The target is a DUF6265 domain-containing protein from Bacteroidota.

Target sequence: MKKIFFLLCTTLILSCTNKTNETKETESTNKSEIKTSENFDWLLGNWKRLNDEAGNETFESWQKINETEYQGVGFTLKNGDTISQEKMQLVKQNNQWNVSVSIPSEPQATVFKLTQIDNHSFICENELNDFPKKIEYWFEGKNLKAKISNSDMEIAFDFEKIK

Starting antibody Fv, each chain numbered sequentially: VH: QVQLQQSGPRLVRPSQTLSLTCAISGDSSSSSVIVLSWIRQSPSRGLEWLGRTIVFRNPINDYAVSVKSRITVNPDTSRNQFTLQLNSVTPEDTALYYCARKGPSLRVYSKEYWGQGTLVTVSS VL: QSALTQPASVSGSPGQSITISCTGTSSDIGGGYSVTWYQQHPDKAPKVLLYYDNKRESGVSSRFSGSKSGNTASLTISGLQAEDQADYHCSSYDSPSTLVFGGGTKLTVL

A model of the two together, with the target as the first chain:
């Protein structure tokens, strides 16, 4: 399963793939250890990437559907033309939060399980995906940060909130 | 085929608000992202980009520094139109105003459509 | 004072070639941003002629071509015709989200 443009700006197409199989996923989001209510309201709003390559504008927009579902959309403009678009769903099903990521031209979403949830951060993972295998979101000051990675490479996103 | 039709007053007094509307007609593709812009033209400045709204789930607005403190661009998706409001106008704001639309596209160039233009005079 | 510099006017005779320059800085044309060229006849809105520096809009004659080097873009019109008499404008982004135009060039066909 190869998703070259998944969750990223279109300027880095990394064809290098190394698969690292973890023998088990850790699903223990222990509610007693995490003081948050599994609330992701800190994602809400419109976000603009600060560290884009010249000529690119990357945006993410998140909205809350209900207490168990958030929806995001990401897109990149190049000189006013949309060159990539992704839809994201952060959904709790069977007591497990997942991020589903879909591209309009593909029939199936890629699912990442949340493996860590903190007050203003989360990590989600899919070891069967070539790139990324891991997606992280967190706050630093007033900026939303994200990182997508596998064992060989990573791409960082630095977002500022807009209106 | 996409068409843009502009409307609004042609004479505005200094210190008032200039308000223009751009109505969009014609079928477009099913892509979700559209960029709507306002541009003005005067003999002394030529073409001047004023601002845009990226029509998406929530609109994303960007404005030229020269007008940022006075401008608002608002989409009205229910009426398939968008507006320009420019506050506290002076005679320097006298110009031919255009609206423009770019998109939708997915991964290639999208055609840019312009309205017919509205000549707005700011004078007492 | 447009951010991009174009000659105020250019003239040529039918059948000749002319070139219109558009010069910016490292923060716009020289910063990796694409140049768009517009043609504008009297009392008409501008129309996109070339995009992405040198790509022709649908229906634009192959007599129109574009190039870019460093901070300067060029529009070349070969085989000049009377209908080419118009104003020509260039544009580029000058930041991730803002756009600037050249001052415009009036082309006269003699």
């Amino acid at each position: 399963m190869k998703k070259i443009f998944f969750l990223l700006c279109t300027t880095l197409i990394l064809s290098c793939t190394n698969k690292t199989n973890e023998t088990k996923e850790t699903e223990s989001t222990n509610k007693s250890e995490i003081k948050t209510s599994e609330n992701f309201d800190w994602l809400l709003g419109n976000w603009k990437r600060l560290n884009d390559e010249a000529g690119n504008e990357t945006f993410e927009s998140w909205q809350k559907i209900n207490e168990t579902e958030y929806q995001g959309v990401g897109f990149t403009l190049k000189n006013g033309d949309t060159i990539s678009q992704e839809k994201m769903q952060l959904v709790k099903q069977n007591n497990q939060w997942n991020v589903s990521v879909s591209i309009p031209s593909e029939p199936q979403a890629t699912v990442f399980k949340l493996t860590q949830i903190d007050n203003h951060s989360f990590i989600c993972e899919n070891e069967l995906n070539d790139f990324p295998k891991k997606i992280e979101y967190w706050f630093e000051g007033k900026n939303l940060k994200a990182k997508i990675s596998n064992s060989d490479m990573e791409i960082a996103f630095d977002f500022e909130k807009i209106k | 085929q996409v068409q843009l039709q502009q409307s609004g007053p042609r004479l505005v007094r200094p210190s008032q608000t200039l308000s223009l509307t751009c109505a969009i007609s014609g079928d477009s593709s099913s892509s979700s992202v559209i960029v709507l812009s306002w541009i003005r033209q005067s003999p002394s400045r030529g073409l001047e980009w004023l601002g845009r709204t990226i029509v998406f789930r929530n609109p994303i607005n960007d404005y030229a520094v020269s007008v940022k403190s006075r401008i608002t661009v608002n989409p009205d998706t229910s009426r398939n139109q968008f507006t320009l409001q420019l506050n506290s106008v002076t005679p320097e704001d006298t110009a031919l105003y255009y609206c423009a639309r770019k998109g939708p596209s997915l991964r290639v160039y999208s055609k840019e459509y312009w309205g017919q233009g509205t000549l707005v005079t700011v004078s007492s | 004072q447009s951010a991009l510099t174009q000659p105020a006017s250019v003239s040529g005779s039918p059948g000749q070639s002319i070139t219109i320059s558009c010069t910016g800085t490292s923060s716009d044309i020289g910063g990796g941003y694409s140049v768009t060229w517009y043609q504008q006849h009297p009392d008409k809105a501008p129309k996109v002629l070339l995009y992405y520096d040198n790509k022709r809009e649908s229906g634009v004659s192959s007599r129109f071509s574009g190039s870019k080097s460093g901070n300067t873009a060029s529009l070349t019109i070969s085989g000049l015709q009377a209908e080419d008499q118009a104003d020509y404008h260039c544009s580029s982004y000058d930041s991730p989200s803002t756009l600037v135009f050249g001052g415009g060039t009036k082309l006269t066909v003699l």

Every structure and outcome here is a computed prediction, and none has been measured.

Problem: The binder's H:Arg57 (H: and L: mark its heavy and light chains; target residues have no prefix) rests against Gln63 and hydrogen-bonds to the Gln71 backbone. What does tryptophan in its place do?

Solution: Predicted affinity is far higher, and this becomes the parent sequence. Tryptophan hydrogen-bonds to Ser61 and covers Ser61, Gln63, Gln71, Gly72 and Val73. Its broad ring probably suits these strands better than a flexible, charged chain.

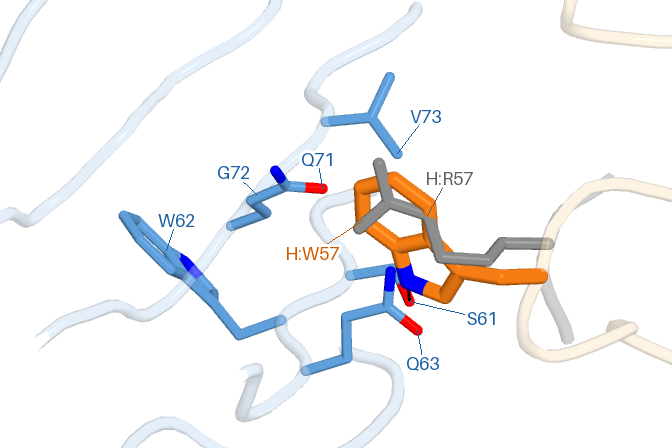
Tryptophan (orange) in place of H:Arg57 (gray), with target residues including Ser61, Gln63 and Val73 in blue. Dashes in these pictures mark polar contacts in a single prediction; only those that persist from model to model count as bonds in the text.

Problem: H:Ser32 hydrogen-bonds to Gln85, and H:Val33 lies against Phe75. How does the design fare with threonine in place of H:Ser32 and serine in place of H:Val33?

Solution: It scores below the parent sequence. Threonine loses the bond to Gln85, while serine keeps Phe75 and bonds to Thr82. Either the lost bond or a more polar neighbor for Phe75 could be responsible.

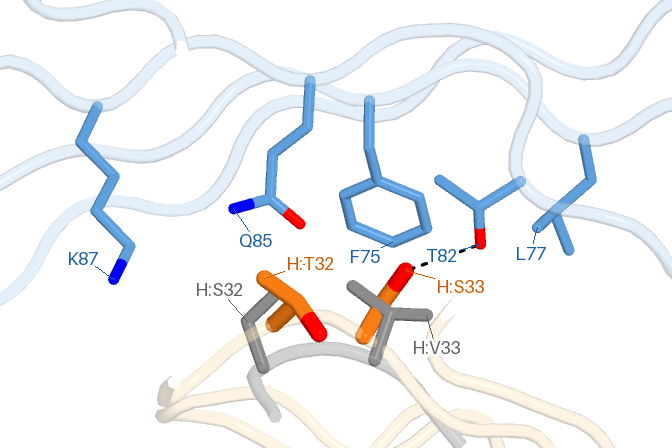
Threonine at H:32 and serine at H:33, near Phe75, Thr82 and Gln85.

Problem: H:Ile60 contacts Asn46, Phe59 and Ile162, whereas H:Ser105 only grazes Thr82. What follows from valine in place of H:Ile60 and asparagine in place of H:Ser105?

Solution: The pair is predicted to be deleterious. Valine no longer reaches Asn46, and asparagine still only grazes Thr82. The shorter chain at H:60 is a plausible cause, though the swaps are not separated.

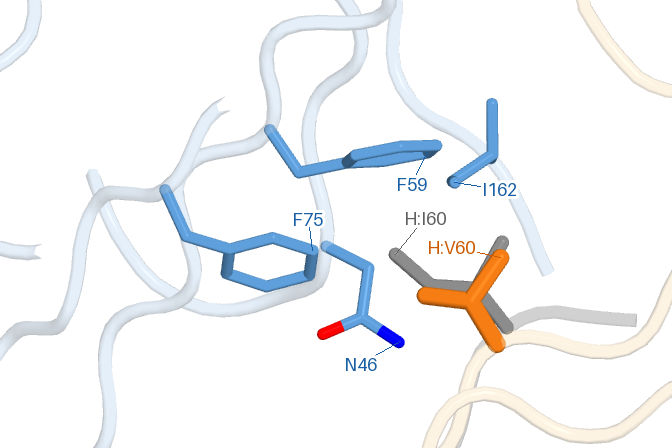
Valine in place of H:Ile60, beside Asn46, Phe59 and Ile162.

Problem: H:Ser110 hydrogen-bonds to Asp81 through backbone and side chain. L:Tyr93 leans on Asn79 and bonds to the Gly80 backbone. What about valine in place of H:Ser110 with histidine in place of L:Tyr93?

Solution: Predicted affinity is lower. Valine hardly meets Asp81, and histidine keeps Asn79 without bonding to Gly80. The cost probably lies in the hydrogen bonds lost around this target loop.

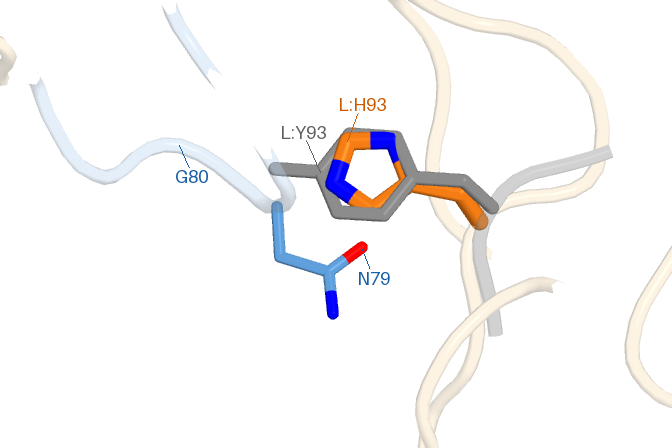
Histidine in place of L:Tyr93, with Asn79 and Gly80.

Problem: H:Trp57 spans the strands around Ser61 and Val73, and L:Tyr93 holds Asn79 and Gly80. Where does a trial land with histidine in place of H:Trp57 and glutamine in place of L:Tyr93?

Solution: It scores below the parent sequence. Histidine bonds to Gln63 but covers only Gln63 and Val73, while glutamine merely brushes Gly55, Glu57 and Asn79. Both sites give up a large aromatic ring, which may explain the decline.

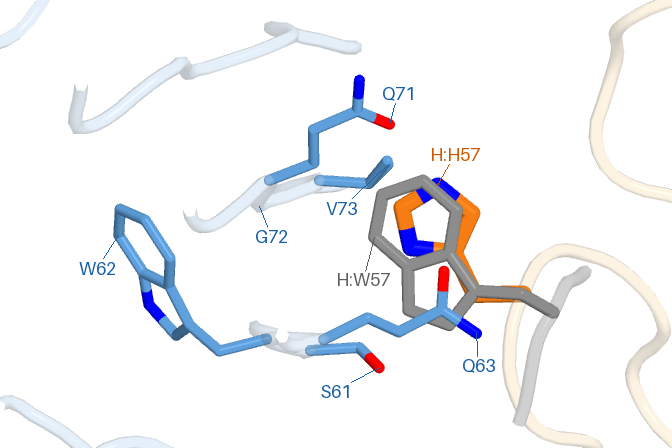
Histidine in place of H:Trp57, facing Ser61, Gln63 and Val73.

Problem: H:Ile60 sits against Asn46, Phe59 and Ile162, and L:Tyr93 against Asn79 and Gly80. What happens with glutamine in place of the isoleucine and threonine in place of the tyrosine?

Solution: These swaps are predicted to destabilize the complex greatly. Glutamine loses Asn46, and threonine loses the Gly80 bond and scarcely reaches Asn79. A polar amide likely suits Phe59 and Ile162 poorly, and threonine seems too short.

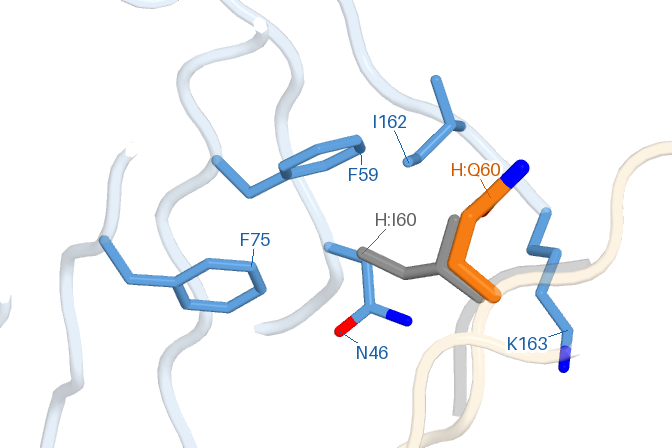
Glutamine in place of H:Ile60, near Asn46, Phe59 and Ile162.

Problem: H:Trp57 bonds to Ser61 as it covers the strands, while H:Arg107 makes only faint contact with Thr82. What comes of tyrosine in place of H:Trp57 and glycine in place of H:Arg107?

Solution: The pair is predicted to be beneficial, and both swaps enter the parent sequence. Tyrosine gives up Ser61, keeps the remaining contacts and bonds to Gln71. Glycine forms a backbone-to-backbone hydrogen bond with Thr82, perhaps because its flexibility lets the loop settle against that strand. Neither swap can be credited alone.

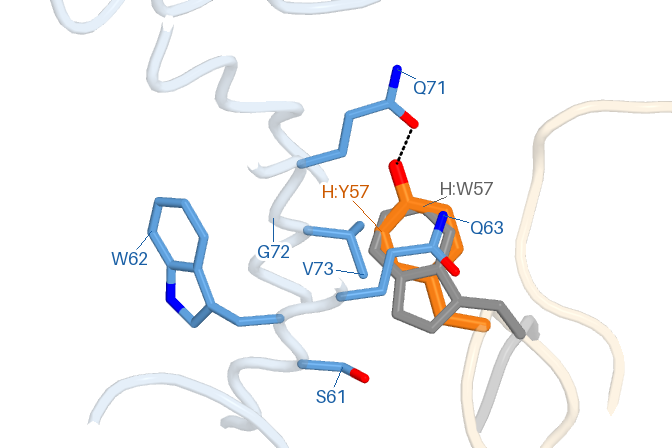
Tyrosine in place of H:Trp57, with Ser61, Gln63 and Gln71.

Problem: H:Tyr57 now bonds to Gln71, and H:Val108 skims Asp81 and Thr82. Does anything shift with tryptophan in place of H:Tyr57 and threonine in place of H:Val108?

Solution: The combination is predicted to be neutral, and the parent sequence stays. Tryptophan trades the Gln71 bond for contact with Ser61, and threonine remains peripheral. Either large ring appears to serve at H:57.

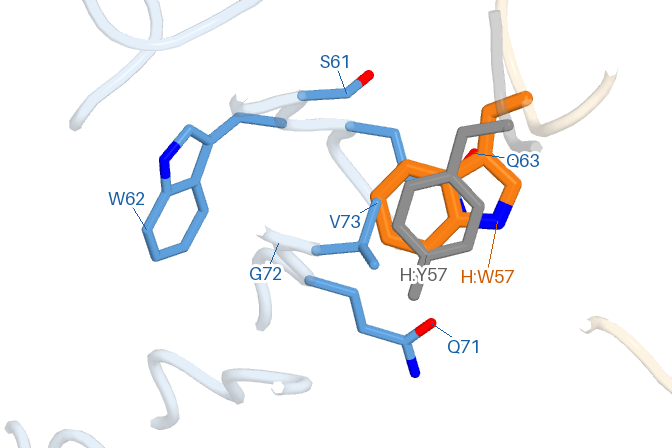
Tryptophan in place of H:Tyr57, over Ser61, Gln71 and Val73.

Problem: H:Ile54 nestles among Phe59, Phe75 and Leu77, and H:Phe56 meets Val73 and Lys87. How is the complex affected by glutamine in place of H:Ile54 and arginine in place of H:Phe56?

Solution: Predicted affinity is far lower. The variant cannot be placed reliably on the target, so its contacts are unknown. Polar groups presumably mismatch this hydrophobic patch, and Lys87 may repel the arginine.

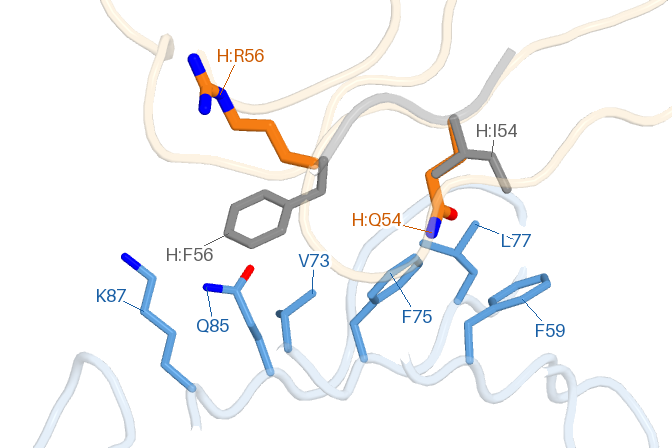
Glutamine at H:54 and arginine at H:56, overlaid on the parent sequence's pose near Phe59, Phe75 and Lys87.

Problem: H:Ser105 lightly touches Asp81 and Thr82. What is the effect of glycine in its place?

Solution: This swap is predicted to be harmless, but brings no gain and is not kept. Glycine just brushes Thr82, and the serine side chain seems to contribute little.

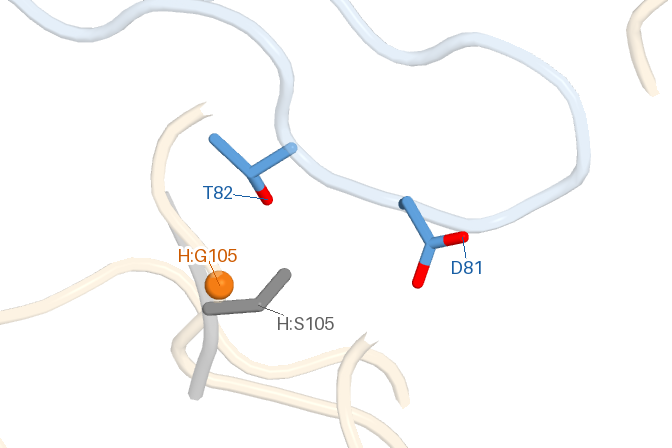
Glycine in place of H:Ser105, beside Asp81 and Thr82.

Problem: H:Tyr57 bonds to Gln71, and the backbone of H:Pro59 bonds to Asn46. What results from tryptophan in place of H:Tyr57 together with valine in place of H:Pro59?

Solution: The variant scores above the parent sequence and replaces it. Tryptophan bonds to Ser61 and extends to Trp62, and H:Phe56 gains Ser61 and Phe75, although valine hardly touches Asn46. Since the same tryptophan swap was part of a neutral pair earlier, removing proline may let the loop seat its rings better.

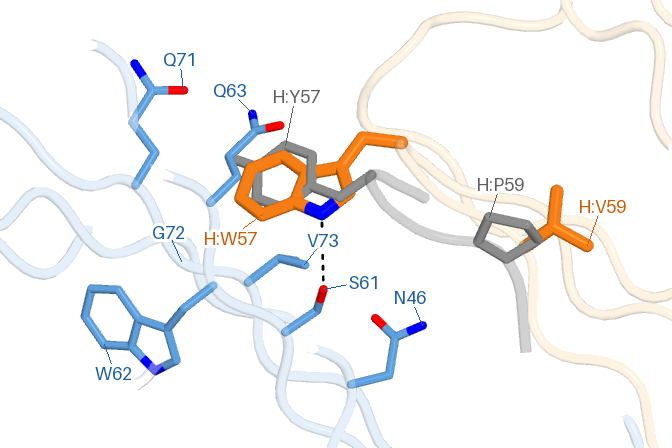
Tryptophan at H:57 and valine at H:59, with Asn46, Ser61 and Trp62.

Problem: L:Tyr33 grazes Gly55, while L:Tyr93 still engages Asn79 and Gly80. How does a trial go with arginine in place of L:Tyr33 and phenylalanine in place of L:Tyr93?

Solution: It scores about level with the parent sequence, which is retained. Arginine stays marginal, and phenylalanine keeps Asn79 without the Gly80 bond. The six-membered ring may matter more than its hydroxyl, though a regained bond from H:Ser110 to Asp81 could mask a loss.

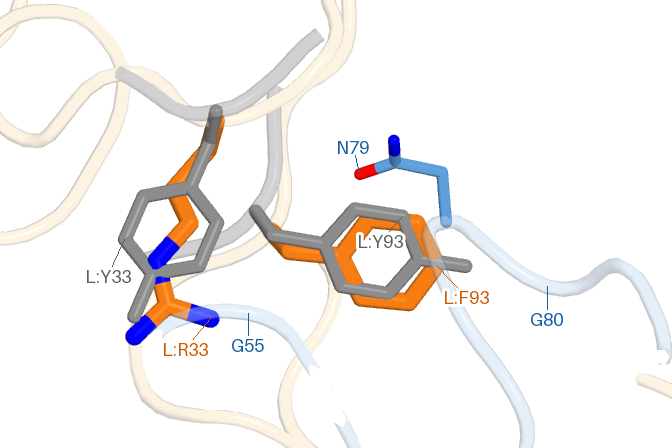
Arginine at L:33 and phenylalanine at L:93, near Gly55, Asn79 and Gly80.

Problem: H:Trp57 reaches Ser61 and Trp62, among others, and the H:Ser110 backbone bonds to Asp81. What should we expect from tyrosine in place of H:Trp57 and arginine in place of H:Ser110?

Solution: Together they are predicted to be very harmful. Tyrosine loses Ser61 and Trp62. Arginine forms a salt bridge with Asp81, but the backbone bond there disappears, as do those from H:Gly107 to Thr82 and H:Ser31 to Gln85. Because tyrosine was tolerated earlier, arginine's bulk is the likelier cause.

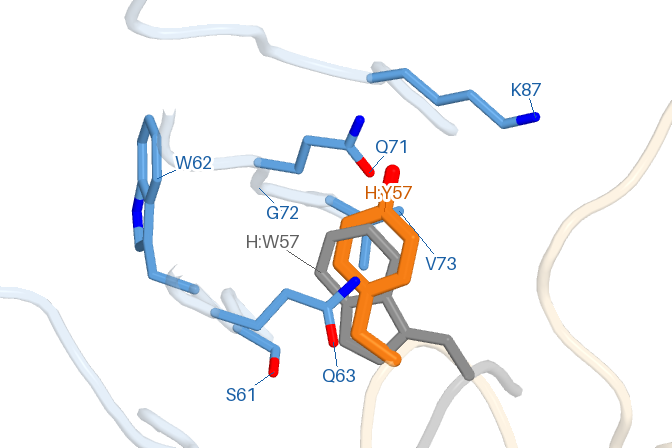
Tyrosine in place of H:Trp57, alongside Ser61, Trp62 and Val73.

Problem: H:Val35 touches Leu77, and H:Gly107 pairs its backbone with that of Thr82. What do serine in place of H:Val35 and threonine in place of H:Gly107 bring?

Solution: The design scores far below the parent sequence. Serine has no lasting target contact, and threonine loses the backbone bond, only skimming Thr82 and Ile83. Lost hydrophobic contact and a less pliable loop may both contribute.

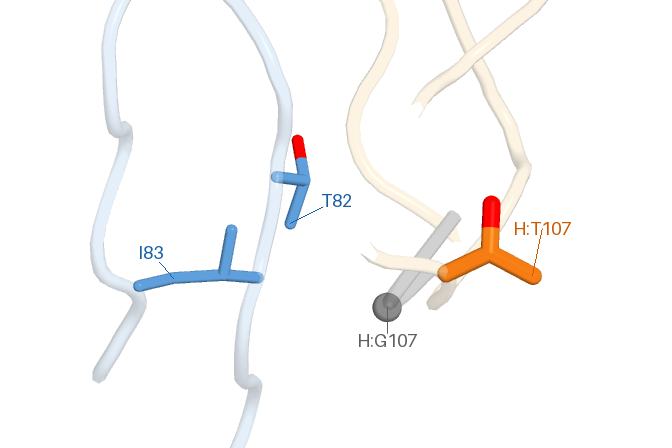
Threonine in place of H:Gly107, next to Thr82 and Ile83.

The best design has tryptophan in place of H:Arg57, valine in place of H:Pro59 and glycine in place of H:Arg107. Its predicted affinity is far higher than the starting design's, and its interface is confidently modelled.

Final sequence: VH: QVQLQQSGPRLVRPSQTLSLTCAISGDSSSSSVIVLSWIRQSPSRGLEWLGRTIVFWNVINDYAVSVKSRITVNPDTSRNQFTLQLNSVTPEDTALYYCARKGPSLGVYSKEYWGQGTLVTVSS VL: QSALTQPASVSGSPGQSITISCTGTSSDIGGGYSVTWYQQHPDKAPKVLLYYDNKRESGVSSRFSGSKSGNTASLTISGLQAEDQADYHCSSYDSPSTLVFGGGTKLTVL

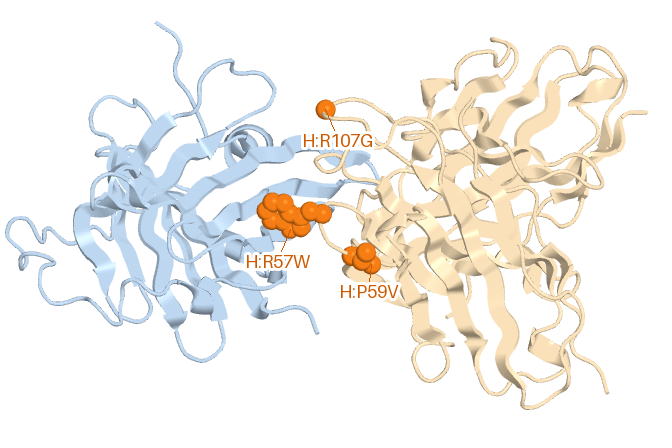
The final complex, with the target pale blue, the binder pale orange and side chains that differ from the start as orange spheres.

Against this target, the predictions favor a large aromatic ring at H:57, lying across the strands that carry Ser61 and Val73, with tryptophan plus valine at H:59 faring best. They also favor hydrophobic side chains at H:33, H:35, H:54, H:56 and H:60, facing the patch formed by Phe59, Val73, Phe75, Leu77 and Ile162.

From Asn79 to Thr82, they favor small residues that allow backbone hydrogen bonds, namely glycine at H:107 and serine at H:110, along with tyrosine or phenylalanine at L:93. Salt bridges from H:Arg52 to Glu57 and H:Lys102 to Asp81 persist but are untested, while H:105, H:108 and L:33 appear more permissive.

Judging from paired swaps, the predictions disfavor polar groups on the hydrophobic patch, smaller substitutes for the aromatic rings, and added bulk beside Asp81 and Thr82, even when it offers a salt bridge.